A surface that mixes exposed hydrophobic side chains with backbone polar groups and a few charges poses a double problem: a binder must cover the greasy parts while finding partners for the polar groups it buries. The site considered here, on the fatty acid synthesis enzyme 3-hydroxyacyl-[acyl-carrier-protein] dehydratase FabZ, was such a surface.

Target sequence: MDIREIQAALPHRYPMLLVDRVLEVSDDHIVAIKNVTINEPFFNGHFPHYPVMPGVLIMEALAQTAGVLELSKEENKGKLVFYAGMDKVKFKKQVVPGDQLVMTATFIKRRGTIAVVEARAEVDGKLAASGTLTFACGQ

Starting design, a 64-residue minibinder: GMRFSVKELGRLIIGSDDEKQTRATQEDLAKMLKVDADNAELTLTHEELKDLTFRFLDYMRENQ

Co-folded model of the target and the binder:
Amino acid sequence: MDIREIQAALPHRYPMLLVDRVLEVSDDHIVAIKNVTINEPFFNGHFPHYPVMPGVLIMEALAQTAGVLELSKEENKGKLVFYAGMDKVKFKKQVVPGDQLVMTATFIKRRGTIAVVEARAEVDGKLAASGTLTFACGQ
Amino acid sequence: GMRFSVKELGRLIIGSDDEKQTRATQEDLAKMLKVDADNAELTLTHEELKDLTFRFLDYMRENQ
Repeated sequence: MDIREIQAALPHRYPMLLVDRVLEVSDDHIVAIKNVTINEPFFNGHFPHYPVMPGVLIMEALAQTAGVLELSKEENKGKLVFYAGMDKVKFKKQVVPGDQLVMTATFIKRRGTIAVVEARAEVDGKLAASGTLTFACGQ
Repeated sequence: GMRFSVKELGRLIIGSDDEKQTRATQEDLAKMLKVDADNAELTLTHEELKDLTFRFLDYMRENQ
């Protein structure tokens, strides 16, 4: 799934679209990437001698990865997805310019308009961040 | 909204579980918010958490 297909699924645009390509997708599982560059807006003028991706934005990228899967489904086309919560968030490795985030999201529960997702971001095959995400879809 | 201690906000913003890095961010965030670094809590939606993150980054740039 290329960036044009991602943009057809997600409403997010520059500078807050944080998914570059989908590598794998199934009914309840998605693998996607983001290339983290020095030109990201969250590096501009922030931590001049310490460019590190804010953890909140790593979690946003994971949420968008899950959103690609959910909003690509025909029954959800054109719906809004609300990020209702995050839990059990861990950070094991800081993410810096030059890193590629490999993002995995697995839907573990869908109940009415609520979805619960386990998500992880890896850099160079090592865990950088993980968490449990809760979404509300609809309206 | 989700409930966060200032310590948890520091951890989420810096993106590290390293207590030394988290503590510095926690103290700077408490200063920006004019709250107690150890005892204050905030209730934030996800959108408010993103907004707080960018506000904090601007604060650090302006005070560098």

All structures and binding effects below came from computation rather than measurement. Substitutions always refer to the binder, and each candidate was made from the running best and compared with it.

## Candidate 1: Leu49 and Phe56

With L49T+F56N, predicted affinity fell sharply. Both positions lay in binder helix 3, where Leu49 had rested against target Val56 and Phe56 had no stable partner. The candidate could not be placed reliably, so any cost of making this helix more polar remained an inference.

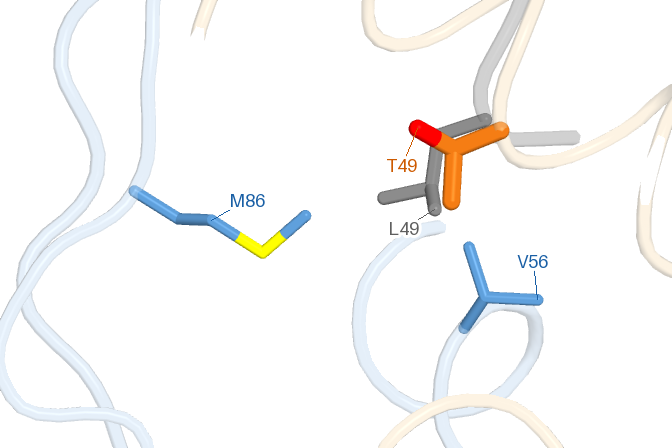
L49T is shown near target Val56 and Met86, with the old side chain gray, the new one orange and target residues blue. These views use one predicted model apiece and draw its polar contacts as dashes; the text goes by what most predictions agree on, which may be fewer bonds.

## Candidate 2: Leu49 and Phe54

L49R+F54Q ranked far lower. Binder Phe54 had lain against target Met16, Phe42 and Leu57, a hydrophobic cluster that would compensate glutamine poorly for lost water. Arginine at 49 added charge where leucine had met target Val56. No dependable binding mode emerged.

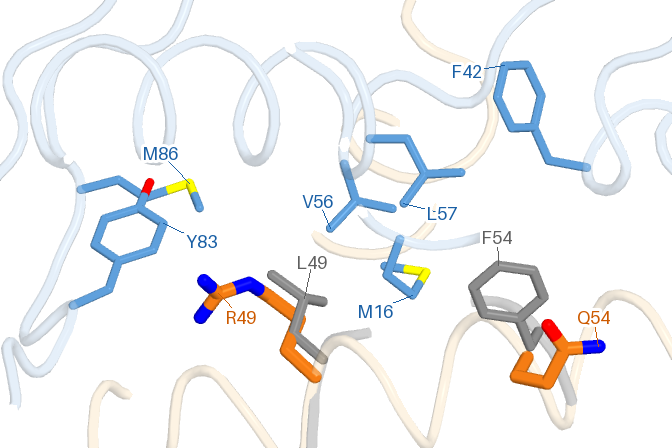
F54Q and L49R are shown with target Met16, Phe42, Val56 and Leu57.

## Candidate 3: Ile13, Leu49 and Phe54

I13R+L49V+F54L also ranked much lower. Ile13, in binder helix 1, had shared a backbone hydrogen bond with target Gly55. The other two substitutions stayed nonpolar but were smaller and perhaps filled the interface less well, although the model was too uncertain to tell.

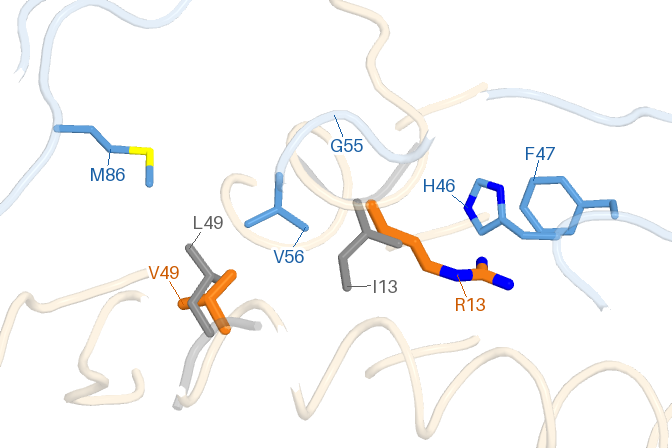
I13R and L49V are shown with target His46, Phe47, Gly55 and Val56.

## Candidate 4: Ile13, His46 and Arg61

Predicted affinity fell with I13Y+H46Y+R61S. Binder Tyr13 kept the bond to target Gly55 and added contacts with target His46 and Val56. In helix 3, Tyr46 preserved histidine's hydrogen bond to target Glu60, and Ser61 met target Asn44 instead of Gly45. However, binder Thr53 left target Pro54 and Val56, and Phe54 left target Phe42, suggesting a less snugly seated helix.

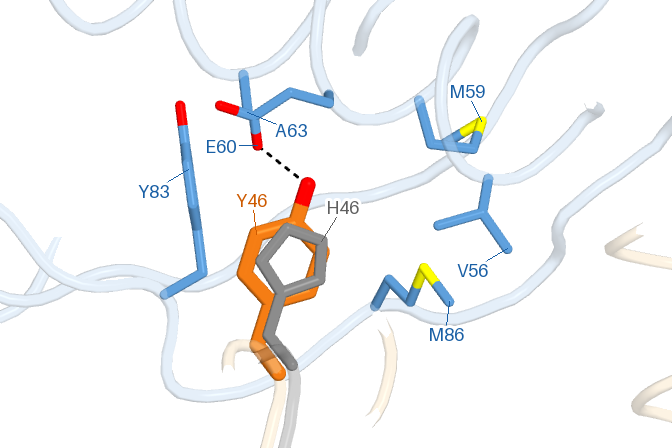
H46Y is shown with target Val56, Glu60 and Tyr83.

## Candidate 5: Phe54 and Phe56

F54R+F56L brought a steep fall in predicted affinity. Binder Arg54 held none of phenylalanine's contacts with the hydrophobic cluster, and Thr53 lost target Val56. Position 56 had no lasting partner before or after, making the charge at 54 the likelier cause.

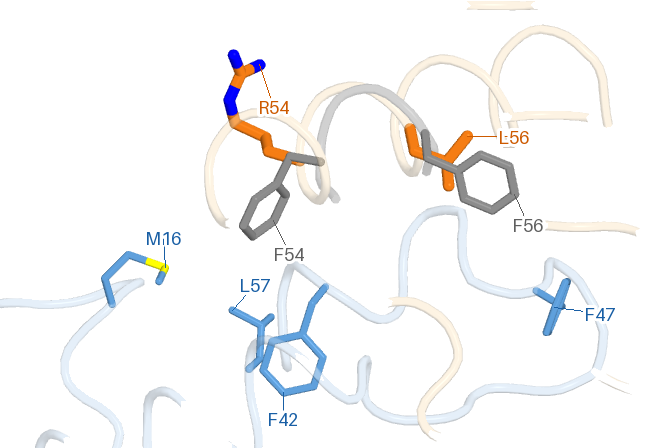
F54R and F56L are shown with target Met16, Phe42, Phe47 and Leu57.

## Candidate 6: Arg11 and Ile13

R11K+I13S ranked far lower. In helix 1, Arg11 had hydrogen-bonded to the backbone of target Val89, whereas the shorter lysine only grazed target Phe91. Ser13 gained hydrogen bonds to target His46, but binder Phe54 lost target Phe42. The new polar contacts apparently did not repay the losses.

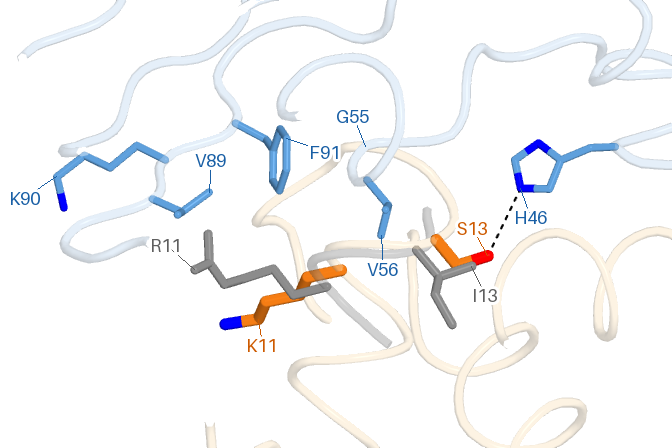
I13S and R11K are shown with target His46, Gly55, Val89 and Phe91.

## Candidate 7: Arg11 and Ala40

Predicted affinity rose with R11L+A40S, which became the running best. Leucine traded the hydrogen bond to target Val89 for nonpolar contact with target Phe91. Binder Met2 gained target Tyr83 and Ala84, and Asp17 added a backbone hydrogen bond with target Phe91. Loop position 40 made no persistent contact, so R11L offered the more direct explanation, though it was not tested alone.

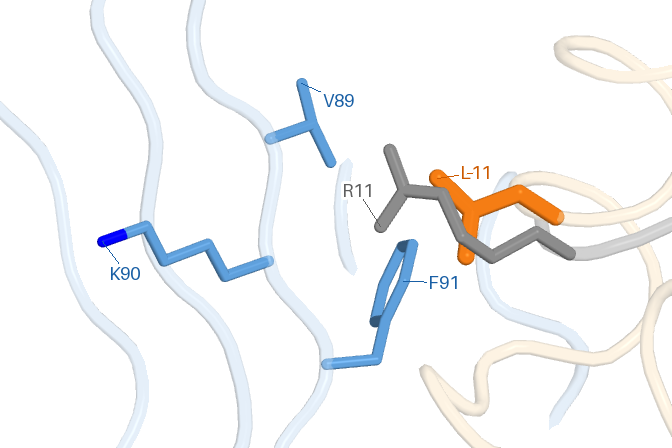
R11L is shown with target Val89, Lys90 and Phe91.

## Candidate 8: Leu12 and Arg61

For L12Y+R61K, predicted affinity fell heavily. In helix 1, Tyr12 kept leucine's backbone bonds to target Gly55 and Val56 and extended its packing to target Val56 and Val89. Lys61 still met target Gly45. Yet binder Met2 and Leu11 lost their recent gains, perhaps because the larger ring displaced its neighbors.

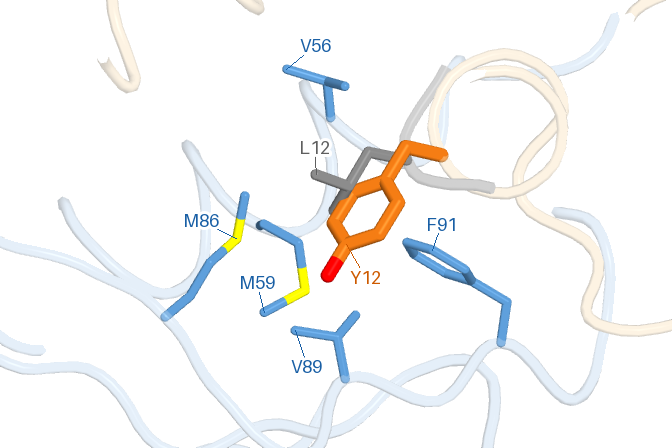
L12Y is shown with target Val56, Met86, Val89 and Phe91.

## Candidate 9: Thr25 and Lys50

T25I+K50L ranked well below the running best. Ile25, in helix 2, gained contact with target Phe47, while Leu50, in helix 3, touched target Glu60 without lysine's salt bridge. Binder Met2 and Asp17 also lost contacts. The pairing left unclear which substitution was costly.

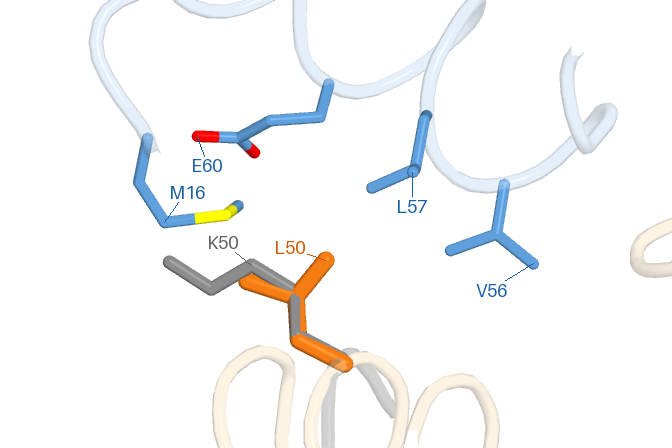
K50L is shown with target Met16, Val56, Leu57 and Glu60.

## Candidate 10: Leu57 and Arg61

L57T+R61S produced a large fall in predicted affinity. Leu57, in binder helix 3, had covered target Phe42, His46 and Pro54, but threonine reached only target Gly45 and His46. Ser61 scarcely met target Gly45. Despite gains elsewhere, these small polar side chains probably left too much surface uncovered.

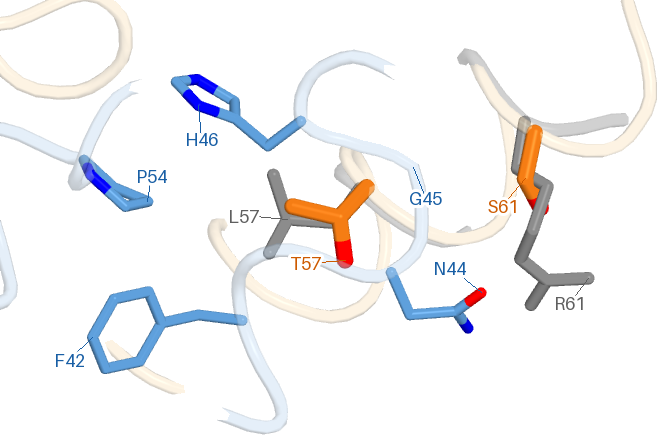
L57T and R61S are shown with target Phe42, Gly45, His46 and Pro54.

## Candidate 11: Leu12 and Thr53

L12F+T53S ranked far lower and gave no trustworthy binding mode. Binder Leu12 had fitted against target Met86 and Phe91, and Thr53 against target Val56. Crowding by another ring at 12 and loss of threonine's methyl group were both plausible causes.

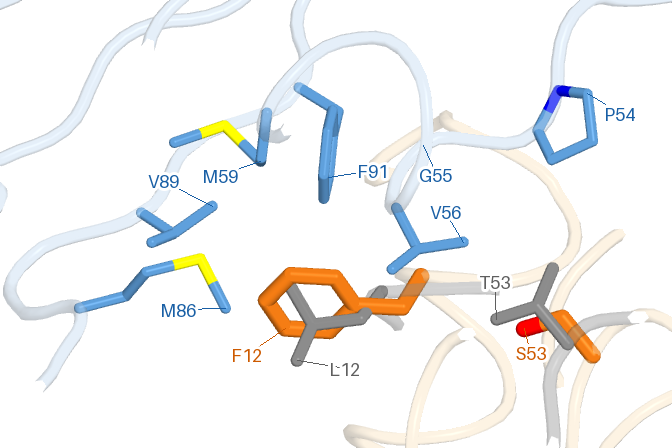
L12F and T53S are shown with target Val56, Met86 and Phe91.

## Candidate 12: Ser16 and Asp17

Predicted affinity fell a long way with S16V+D17N, in the loop after helix 1. Valine retained serine's contact with target Gln94. Neutral asparagine kept the backbone-to-backbone bond with target Phe91 but lost aspartate's other contacts, including a salt bridge to target Lys92. A carboxylate seemed better suited to this lysine-bearing loop.

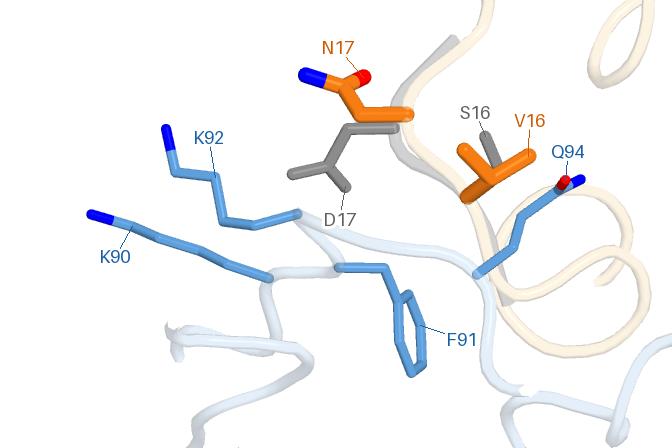
D17N and S16V are shown with target Lys90, Phe91, Lys92 and Gln94.

## Candidate 13: Lys50 and Arg61

K50E+R61H ranked much lower. Binder Glu50 put a negative charge beside target Glu60, probably replacing attraction with repulsion. His61 retained contact with target Gly45, while binder Met2 and Asp17 shed some of theirs.

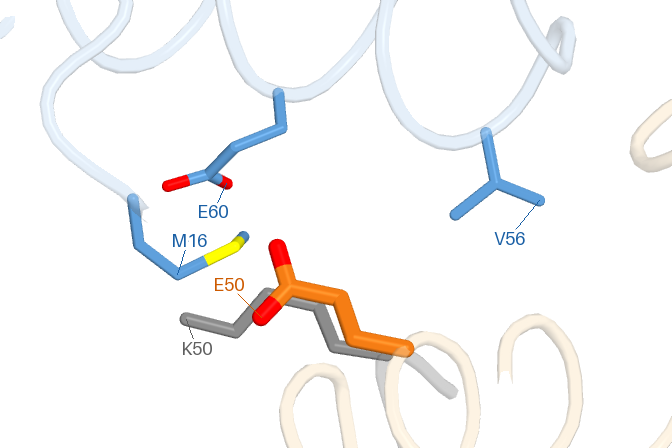
K50E is shown with target Met16, Val56 and Glu60.

## Candidate 14: Ile14 and Gly15

With I14L+G15L, predicted affinity fell steeply, and the binder's placement became uncertain. Ile14, ending helix 1, had leaned on target Phe47, and Gly15 had skimmed target Gly55, Phe91 and Gln94. Leucine at 15 may have lacked room or restricted a turn that glycine allowed.

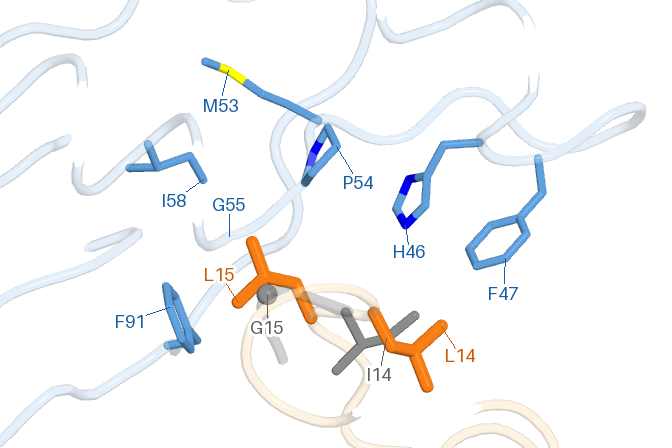
G15L and I14L are shown with target Phe47, Gly55 and Phe91.

## Candidate 15: Leu11, Lys50 and Leu57

L11R+K50L+L57I ranked higher and became the running best. Restored Arg11 again bonded to the backbone of target Val89. Leu50 gave up the salt bridge but reached target Met16 as well as Glu60. Ile57 exchanged target Pro54 for Gly45 while keeping target Phe42 and His46. Better nonpolar packing may have contributed, but no substitution was isolated. K50L had also appeared in candidate 9, so its companions evidently mattered.

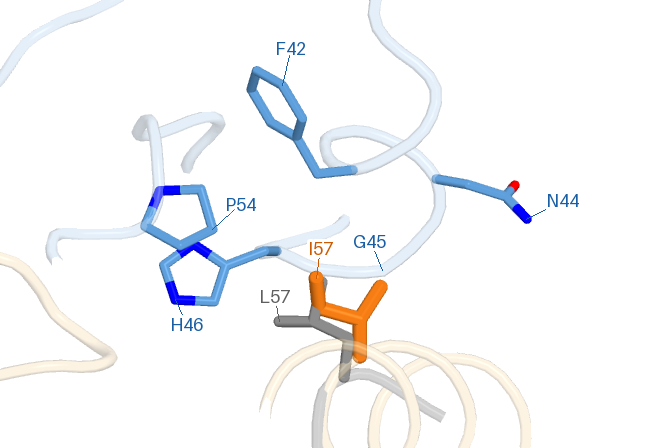
L57I is shown with target Phe42, Gly45, His46 and Pro54.

## Candidate 16: Thr22 and Glu27

Predicted affinity rose with T22I+E27I, and both substitutions were carried forward. Neither helix 2 position engaged the target consistently before or after, so contacts did not explain the gain. An effect on the binder's own fold was one possibility.

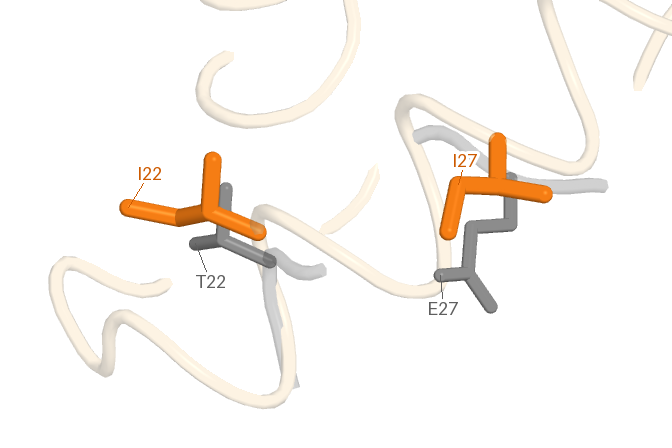
T22I and E27I are shown, with no target residue near enough to draw.

## Candidate 17: Leu12, Asp17 and Phe54

L12E+D17W+F54L ranked far lower, with no reliable placement. It put a charge where binder Leu12 had met target Phe91, removed the carboxylate that bonded to that residue's backbone, and shrank the side chain facing the hydrophobic cluster. Any of these could have contributed.

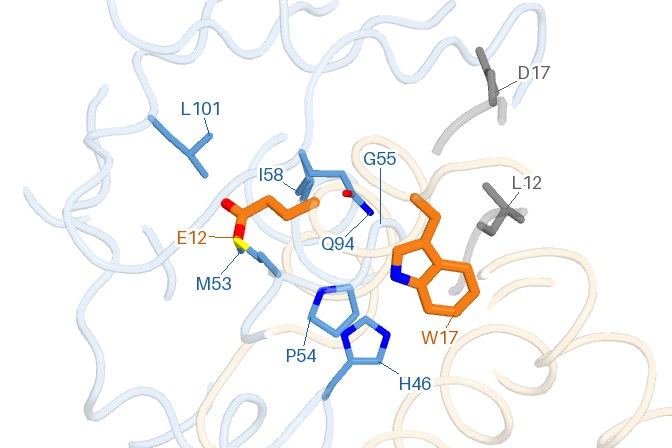
L12E and D17W are shown with target His46, Gly55 and Gln94, the candidate laid onto the earlier design's pose.

## Candidate 18: Ile14, Phe54 and Ile57

I14L+F54P+I57F caused a large fall in predicted affinity. Binder Leu14 lost target Phe47, Phe57 moved off target Phe42 toward Phe47, and Pro54 abandoned the hydrophobic cluster. Proline, lacking a backbone amide hydrogen, may also have distorted helix 3.

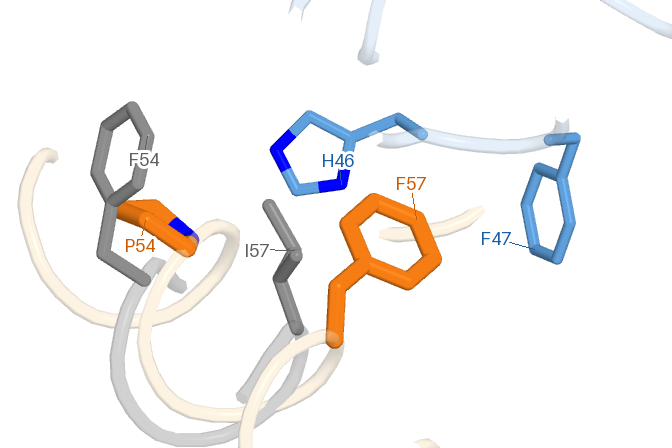
I57F and F54P are shown with target His46 and Phe47, the old binder laid onto the new pose.

## The resulting design

The best design overall was candidate 16, which carried T22I+E27I+A40S+K50L+L57I relative to the start and ranked far higher, with a confidently predicted interface.

Final sequence: GMRFSVKELGRLIIGSDDEKQIRATQIDLAKMLKVDADNSELTLTHEELLDLTFRFIDYMRENQ

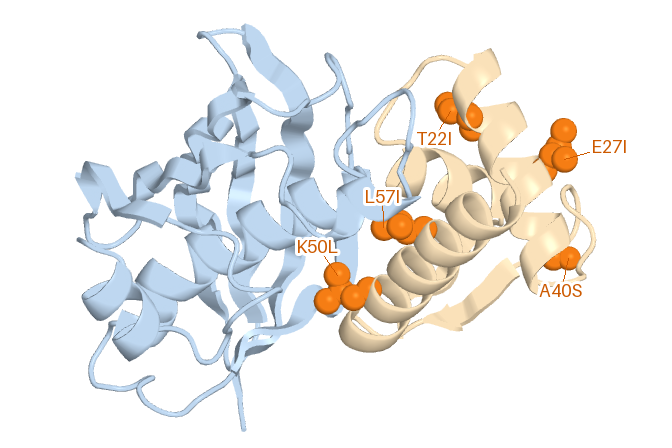
The final complex is shown with the target pale blue, the binder pale orange and side chains differing from the start as orange spheres.

The predictions favored a hydrophobic face on binder helix 3: phenylalanine at 54 against target Met16, Phe42 and Leu57, isoleucine or leucine at 57 against target Phe42 and His46, and Leu49 and Thr53 over target Val56. Beside target Glu60, they accommodated a hydrogen-bonding histidine at 46 and either lysine or leucine at 50, depending on context.

In and after helix 1, they favored backbone bonds from Leu12 and Ile13 to the target's Gly55–Val56 segment, glycine at 15, and aspartate at 17 beside target Phe91. Position 11 accepted arginine for hydrogen bonding or leucine for packing.

Because substitutions came in groups, the cautions were inferences. The predictions disfavored replacing Phe54, rings or charge at 12, an acid at 50, and small polar side chains at 49 or 57.